Engineer: What surface does the binder cover on this Pseudomonadota hydroxyneurosporene synthase?

Target: MTIIAFVGSVFSSYYAWAQRNGNAGRADPENHCCLNVALYGPPGQRGAKRWTMTERSRASITREARRFVIGPSRLEWDGQALTIHVDEVTVPIPGRVRGTVRVVPQRLFNFSTALDDGARHHWGPIAPSARVEVAFDSPGTRWSGHAYLDSNEGTEPIERPFTEWDWSRCSLRDGSTAVIYDVRQKQGADRVLALRFTQDGEVEPFEPPPRQALPRTLWRIGRTMRTDPGVPATVTRTLEDTPFYARSMLRSGLLGEAVESVHETLSVPRLVSPAVRFMLPWRMPRVK

Starting binder: MSDDEELLGRNGYIDGGNIVFIGPDINLLKKVFPELSDEEIVEAAMNMIKQRIPDDYEVELEKIETSEDGSKKEAFFRIKKKEKSN

Backbone model:
Amino acid sequence: MTIIAFVGSVFSSYYAWAQRNGNAGRADPENHCCLNVALYGPPGQRGAKRWTMTERSRASITREARRFVIGPSRLEWDGQALTIHVDEVTVPIPGRVRGTVRVVPQRLFNFSTALDDGARHHWGPIAPSARVEVAFDSPGTRWSGHAYLDSNEGTEPIERPFTEWDWSRCSLRDGSTAVIYDVRQKQGADRVLALRFTQDGEVEPFEPPPRQALPRTLWRIGRTMRTDPGVPATVTRTLEDTPFYARSMLRSGLLGEAVESVHETLSVPRLVSPAVRFMLPWRMPRVK
Amino acid sequence: MSDDEELLGRNGYIDGGNIVFIGPDINLLKKVFPELSDEEIVEAAMNMIKQRIPDDYEVELEKIETSEDGSKKEAFFRIKKKEKSN
């Protein structure tokens, strides 16, 4: 599953519209929040797949040090765990998505790094390794496993510095988490972050393996995965396939071991194209 | 009214108890994806809808309508509950 809490969603046509028509070209990002919830379901099981991304107005938002309310859903930190209380409805077919996700970090990291030369966009894992307990009434599902928690923030739209990126994360046998952030800027050099987050709280850079091309998506997004020399990167499951964005499960080699990764790619020129902006309200209704 | 305001206000409709989803303008999409045929765009869009609906529902292409001046070409997708199989 994937859950993302957005403040000023970069995928919102409503936010993009407000930025063009607001005073001095500014819009209130807290008027454009959503909780994106993607339940992929186990292979071969029916009725467990859900996807929701409803934009909420500022009137439906509370943002505090340990609590973030987004419409009917909320995130709460109790000092030990992050609990996400999901209460969403899918579109266009109404389906309830209701339950809890409890994330228990193995270790909290105080790490943040710039993705761009202007240092206007930052990324940092908060809990690159965590335990998760999932309990949904609708769809009826309960399970536990491994989780990854990070954050991205920026002071400007992502179309300013970026053209595309490939991002991936995997768990290693020693319980560390490896992340590769392969970023292409409009101007300036490409950036590659290859970082290992250890159980002891160390952040260790490693030599990024060479790029290998992945099969193109249905929308012809070109994408790459870095994998150990002589070890193919194989797409095992496509989770999302959109005109501008793809998420997949991969098998590859990293740091001398076979790994399974979550891989994401974004095409910024496609995201901001008029034709694709027309499609964004399909994905993301607005409810106050 | 700007093109962005139109993009923000677009919806499907209900017909015969089913939701009919109005797809993106194929002519605009072909400008961004010139290597895709109309059929490939329709298939990719259907797959994207399928990823968003519960797995006990299915999506069908109902029709493709071209505007009177030929400038706009829209696919209409019907979303139906799956029939039980034996």

Analyst: Hydrophobic patches around the target's Pro92, Trp219 and Trp282, bordered by charged residues. All structures and binding outcomes here are computed, not measured. The residues being substituted are the binder's, and their partners are the target's.

Engineer: Assume step one puts leucine in place of strand residue Ile22, glycine in place of helical Ala45 and leucine in place of loop residue Pro54. Ile22 has no steady partner, Ala45 touches Trp219, and Pro54 touches Ile93. Is binding predicted to drop?

Analyst: Yes, it's predicted to drop. Leu22 grazes Leu280, Gly45 nearly loses Trp219, and Leu54 shifts to Arg50 and Gly95. Losing alanine's methyl and proline's rigidity may loosen the fit.

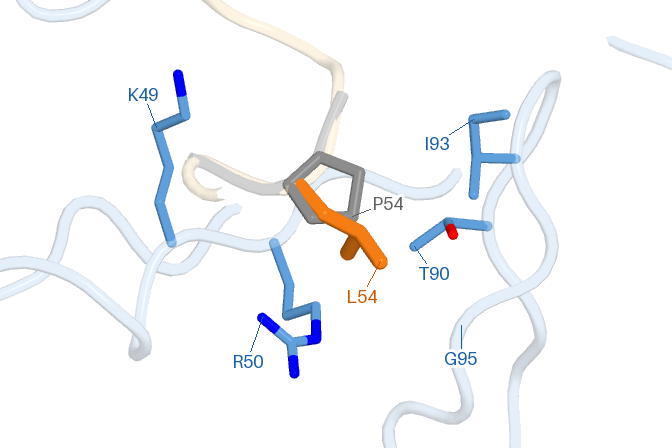
Leucine (orange) in place of Pro54 (gray), near target Arg50, Ile93 and Gly95 (blue). In every panel, a dashed line is a polar contact in that particular model; only those that persist from model to model count as bonds in the text.

Engineer: Next, arginine in place of Leu36, which rests on Arg220 from a loop, and histidine in place of helical Gln51, which contacts Glu240 and hydrogen-bonds to Asp241's backbone. True or false: this would outperform the parent, the best design so far.

Analyst: False, it's predicted to underperform badly, with no reliable pose. Charge repulsion from Arg220 or a lost hydrogen bond could be responsible.

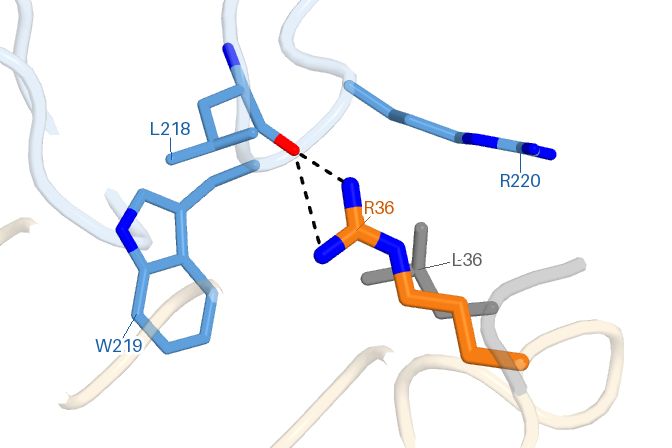
Arginine in place of Leu36, near target Trp219 and Arg220.

Engineer: Any binding penalty from phenylalanine in place of Arg10, an unpartnered loop residue, and isoleucine in place of helical Met48, which touches Thr242, Pro243 and Trp282?

Analyst: Yes, a predicted penalty. Phe10 brushes Pro281, while Ile48 keeps those partners and adds Trp219. The contacts don't explain the loss.

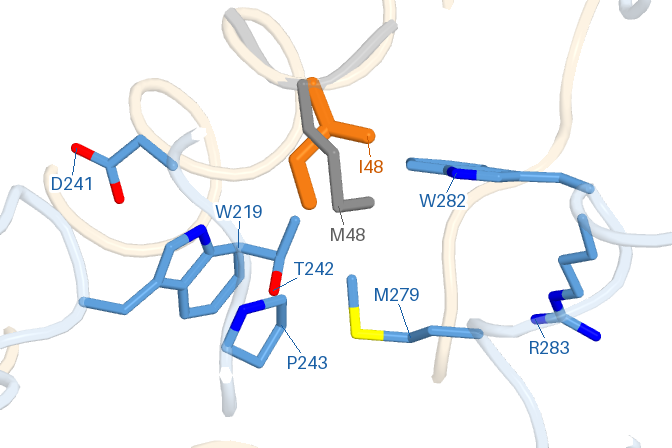
Isoleucine in place of Met48, near target Trp219, Thr242, Pro243 and Trp282.

Engineer: Assume tryptophan in place of Phe33, leucine in place of helical Ala44, and leucine again in place of Pro54. Phe33's loop meets Trp219, Pro243, Arg270 and Val276; Ala44 touches Leu218 and Trp219. Does predicted binding drop?

Analyst: It does. Trp33 hydrogen-bonds to Trp219's backbone and the old partners remain, but binder Glu35 loses its Arg216 salt bridge and, like Leu36, leaves Arg220. Added bulk may displace that loop.

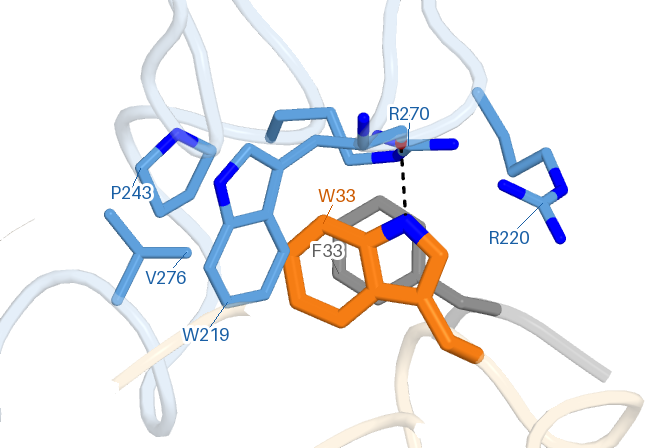
Tryptophan in place of Phe33, near target Trp219, Arg220 and Arg270.

Engineer: Now three helix substitutions: valine in place of unpartnered Leu7, glutamate in place of Gln51, and leucine in place of Arg52, which touches Trp51 and salt-bridges Glu240. True or false: this beats the parent.

Analyst: False, it's predicted to fall far behind. Val7 reaches Val91, Glu51 pairs with Lys49, and Leu52 lies against Trp51 and Arg283. Neither Glu51 nor Leu52 can donate a side-chain hydrogen bond, which may matter in this polar patch.

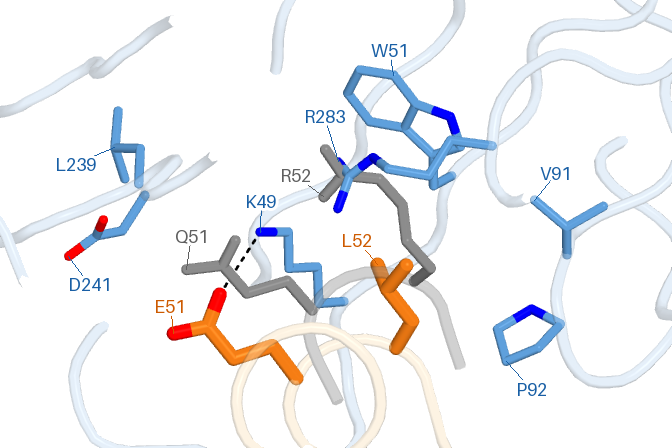
Leucine in place of Arg52 and glutamate in place of Gln51, near target Lys49, Trp51 and Arg283.

Engineer: Any penalty from arginine in place of helical Lys50, whose backbone hydrogen-bonds to Lys49, with tyrosine in place of Arg52?

Analyst: Yes, a large predicted one, and the pose is uncertain. A rigid ring may fit poorly beside target Trp51.

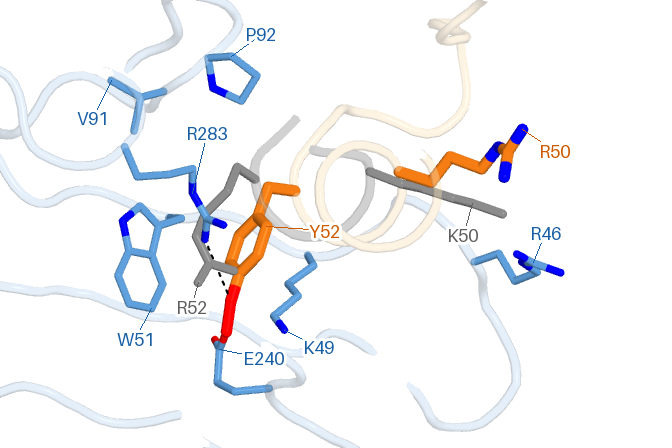
Tyrosine in place of Arg52 and arginine in place of Lys50, near target Lys49, Trp51 and Glu240.

Engineer: Assume alanine in place of Leu8, unpartnered in the first helix, tyrosine in place of Lys50, and glutamate in place of Asp55, whose loop meets Arg46, Gly47 and Lys49. Is binding predicted to drop?

Analyst: No, it's predicted to stay about level, so the parent stands. The pose shifts: Ala8 remains unpartnered, Tyr50 skims Ala48, and Glu55 salt-bridges Lys49, perhaps offsetting the lost contacts.

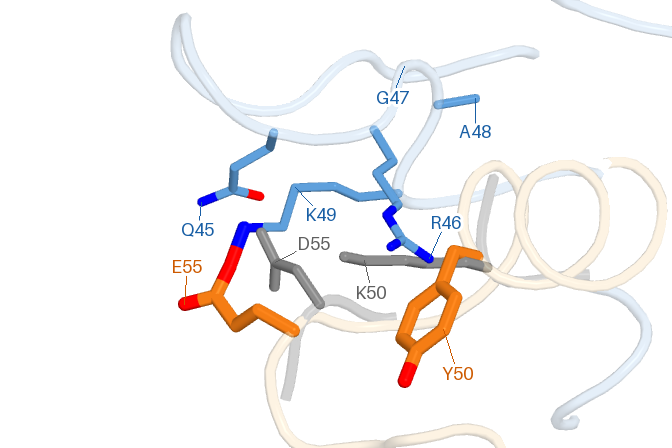
Glutamate in place of Asp55 and tyrosine in place of Lys50, near target Arg46, Ala48 and Lys49.

Engineer: Take arginine in place of Glu35, the loop residue salt-bridging Arg216, with tyrosine in place of Arg52. True or false: it outperforms the parent.

Analyst: False, it's predicted to do far worse, without a dependable pose. Both substitutions remove salt bridges, and Arg35 probably faces target arginines.

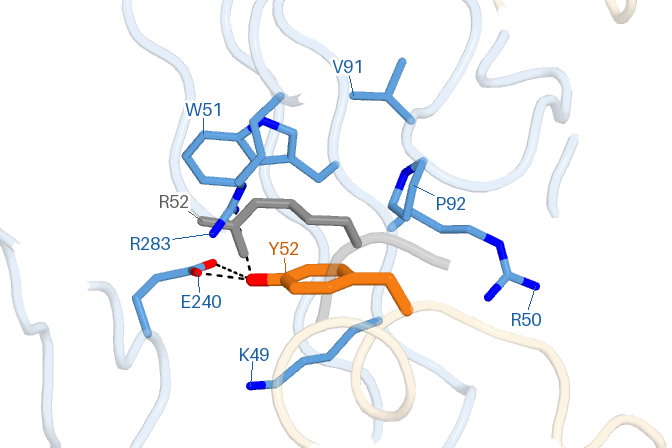
Tyrosine in place of Arg52, near target Trp51, Glu240 and Arg283.

Engineer: Any penalty from leucine in place of Phe21, a strand residue touching Pro92, and glutamate in place of Asp25, unpartnered in a loop?

Analyst: None predicted, and no bonus either, so the parent stays. Leu21 touches Pro92 and Trp282, and Glu25 has no steady partner. An aliphatic side chain apparently serves here too.

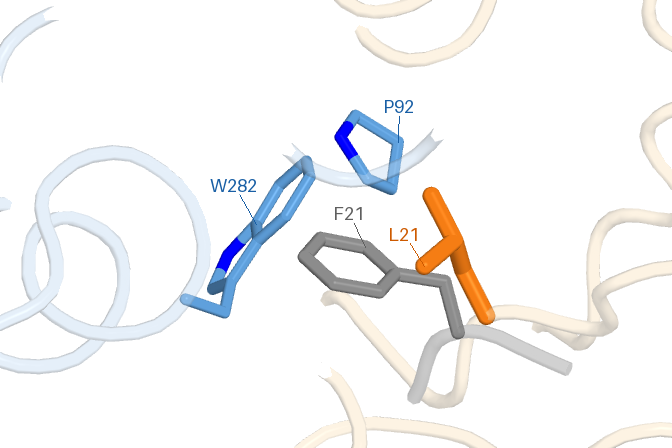
Leucine in place of Phe21, near target Pro92 and Trp282.

Engineer: Assume lysine in place of helical Leu29, which touches Met279, and glutamine in place of Arg52. Does predicted binding drop?

Analyst: Yes, steeply. Lys29 still meets Met279, while Gln52 trades the Glu240 salt bridge for hydrogen bonds to the Val91 and Arg283 backbones. A charge against hydrophobic Met279 may be costly, though neither substitution is isolated.

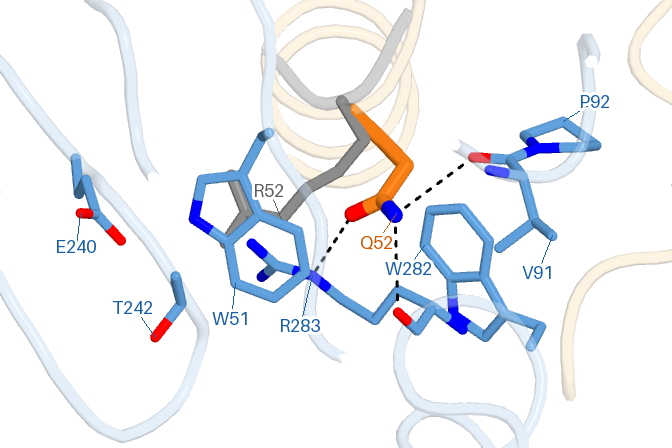
Glutamine in place of Arg52, near target Trp51, Val91 and Arg283.

Engineer: Consider glutamate in place of Leu36, phenylalanine in place of helical Glu5, and valine in place of strand residue Glu74, the latter two unpartnered. True or false: this beats the parent.

Analyst: False, it's predicted to trail badly, with no trustworthy pose. Variants with either charge at binder position 36 suffer, suggesting that hydrophobic packing matters there.

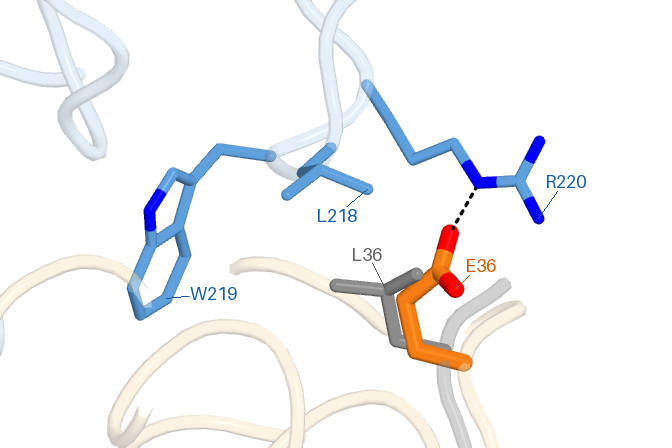
Glutamate in place of Leu36, near target Trp219 and Arg220.

Engineer: Any penalty from glutamate in place of Leu36, tyrosine in place of Met48 and alanine in place of Gln51?

Analyst: Yes, a heavy predicted penalty, and no pose is convincing. Besides the added charge, tyrosine may crowd target Trp282, and alanine cannot make glutamine's side-chain hydrogen bonds.

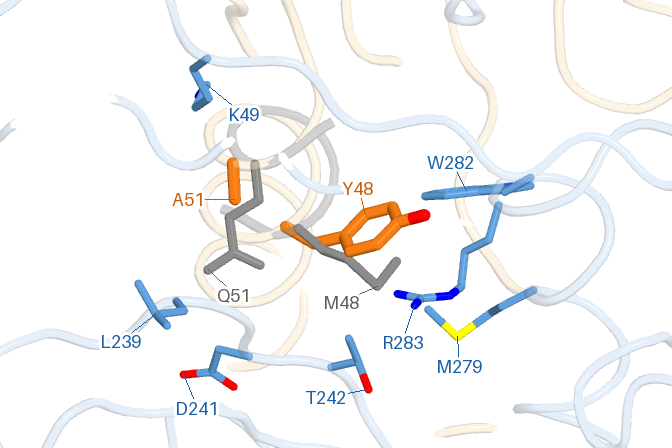
Tyrosine in place of Met48 and alanine in place of Gln51, overlaid on the parent's pose near target Asp241 and Trp282.

Engineer: Assume phenylalanine in place of Asp4, unpartnered in the first helix, valine in place of Phe33, and glutamine in place of Arg52. Is binding predicted to drop?

Analyst: No, it's predicted to rise, making this the parent. Phe4 reaches Pro94, Val33 touches Trp219 and Arg220, and Gln52 hydrogen-bonds to Arg283 and Val91's backbone. New hydrophobic packing may help. Gln52 also appears in a much weaker prediction, so its companions evidently matter.

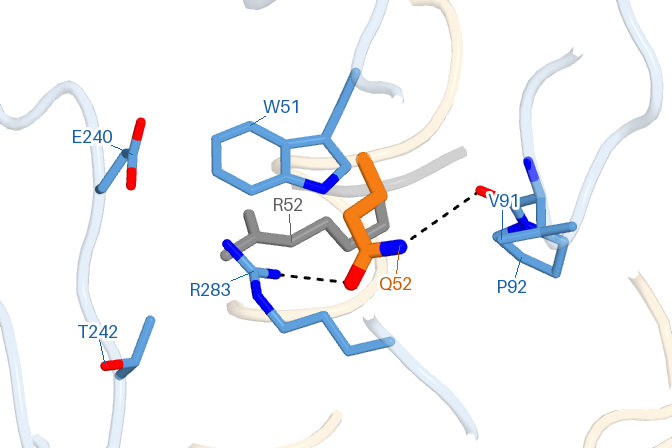
Glutamine in place of Arg52, near target Trp51, Val91 and Arg283.

Engineer: Next, glutamate in place of Asp3, unpartnered in the first helix, and tyrosine in place of Asp55, which now touches Arg46 and hydrogen-bonds to Gly47's backbone. True or false: this outperforms the parent.

Analyst: True, it's predicted to, and becomes the parent. Glu3 salt-bridges Arg56 and touches Val89. Tyr55 lies against Pro42, Pro43 and Lys49, hydrogen-bonding to Arg237 and the Tyr40 and Gly41 backbones. Longer reach plausibly helps at both positions.

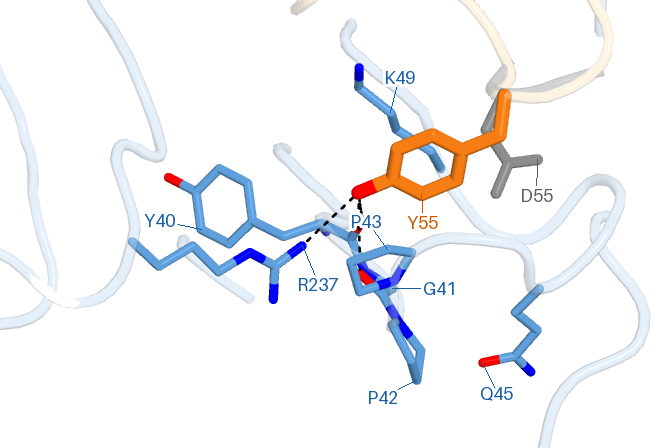
Tyrosine in place of Asp55, near target Tyr40, Gly41, Pro42, Pro43 and Arg237.

Engineer: Any penalty from glutamate in place of Gln51, lysine in place of Gln52 and leucine in place of Ile53? Gln51 bonds to Asp241, Gln52 to Arg283, and loop residue Ile53 meets Lys49, Pro92 and Ile93.

Analyst: Yes, a large predicted penalty. Glu51 turns to Lys49, Lys52 pairs with Glu240 but sits near positive Arg283, and Leu53 keeps only Ile93. Binder Phe4 and Leu7 also lose Val91. The new salt bridges apparently cannot repay the lost packing and hydrogen bonds.

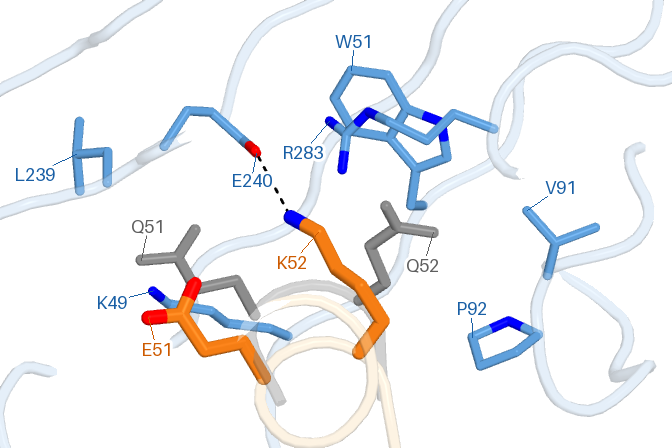
Lysine in place of Gln52 and glutamate in place of Gln51, near target Lys49, Glu240 and Arg283.

Engineer: Assume tyrosine in place of Phe21, phenylalanine in place of Val33, and valine in place of strand residue Tyr57. Phe21 touches Pro92 and Trp282; Val33 touches Trp219, Arg220 and Arg270; Tyr57 touches Ile93. Does predicted binding drop?

Analyst: Yes, sharply, leaving no reliable pose. The starting design accommodates Phe33, so a buried hydroxyl on Tyr21 or lost packing at Val57 may be responsible.

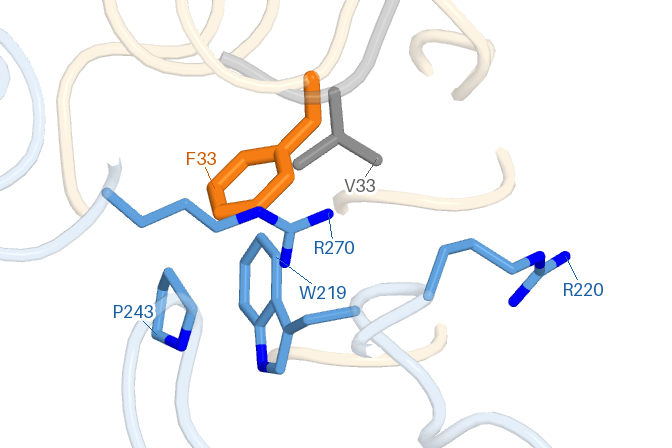
Phenylalanine in place of Val33, overlaid on the parent's pose near target Trp219, Arg220 and Arg270.

Engineer: Which design comes out best?

Analyst: The one carrying Glu3, Phe4, Val33, Gln52 and Tyr55. It is predicted to bind far better than the start, with a confidently modelled interface.

Final binder: MSEFEELLGRNGYIDGGNIVFIGPDINLLKKVVPELSDEEIVEAAMNMIKQQIPYDYEVELEKIETSEDGSKKEAFFRIKKKEKSN

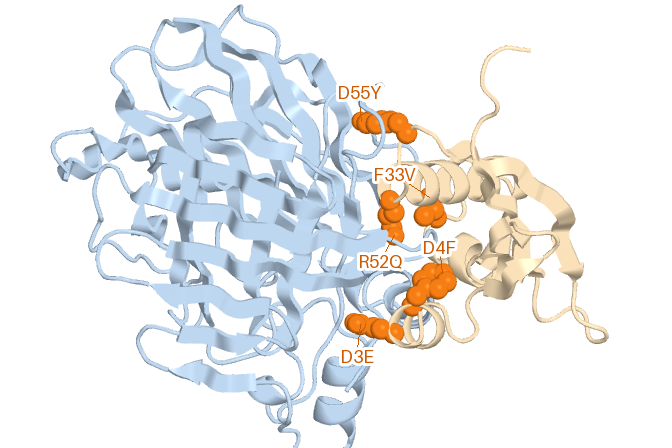
The final complex, with the target pale blue, the binder pale orange and substituted side chains as orange spheres.

Engineer: So what does this target want?

Analyst: The predictions favor hydrophobic binder residues at 4, 7, 21 and 53 around target Val91 to Pro94, with Tyr57 beside Ile93. They favor Val33, Leu36 and small alanines at 44 and 45 against target Trp219, and Met48 against Thr242. Binder Glu3, Glu35 and Glu40 pair with target arginines, neutral glutamines at 51 and 52 supply hydrogen bonds, and Tyr55 combines packing with hydrogen bonding.

They disfavor charge at binder positions 29 and 36, arginine at 35, tyrosine or leucine at 52, and replacing Gln51 or Pro54. Every step combines substitutions, so each of these preferences is an inference.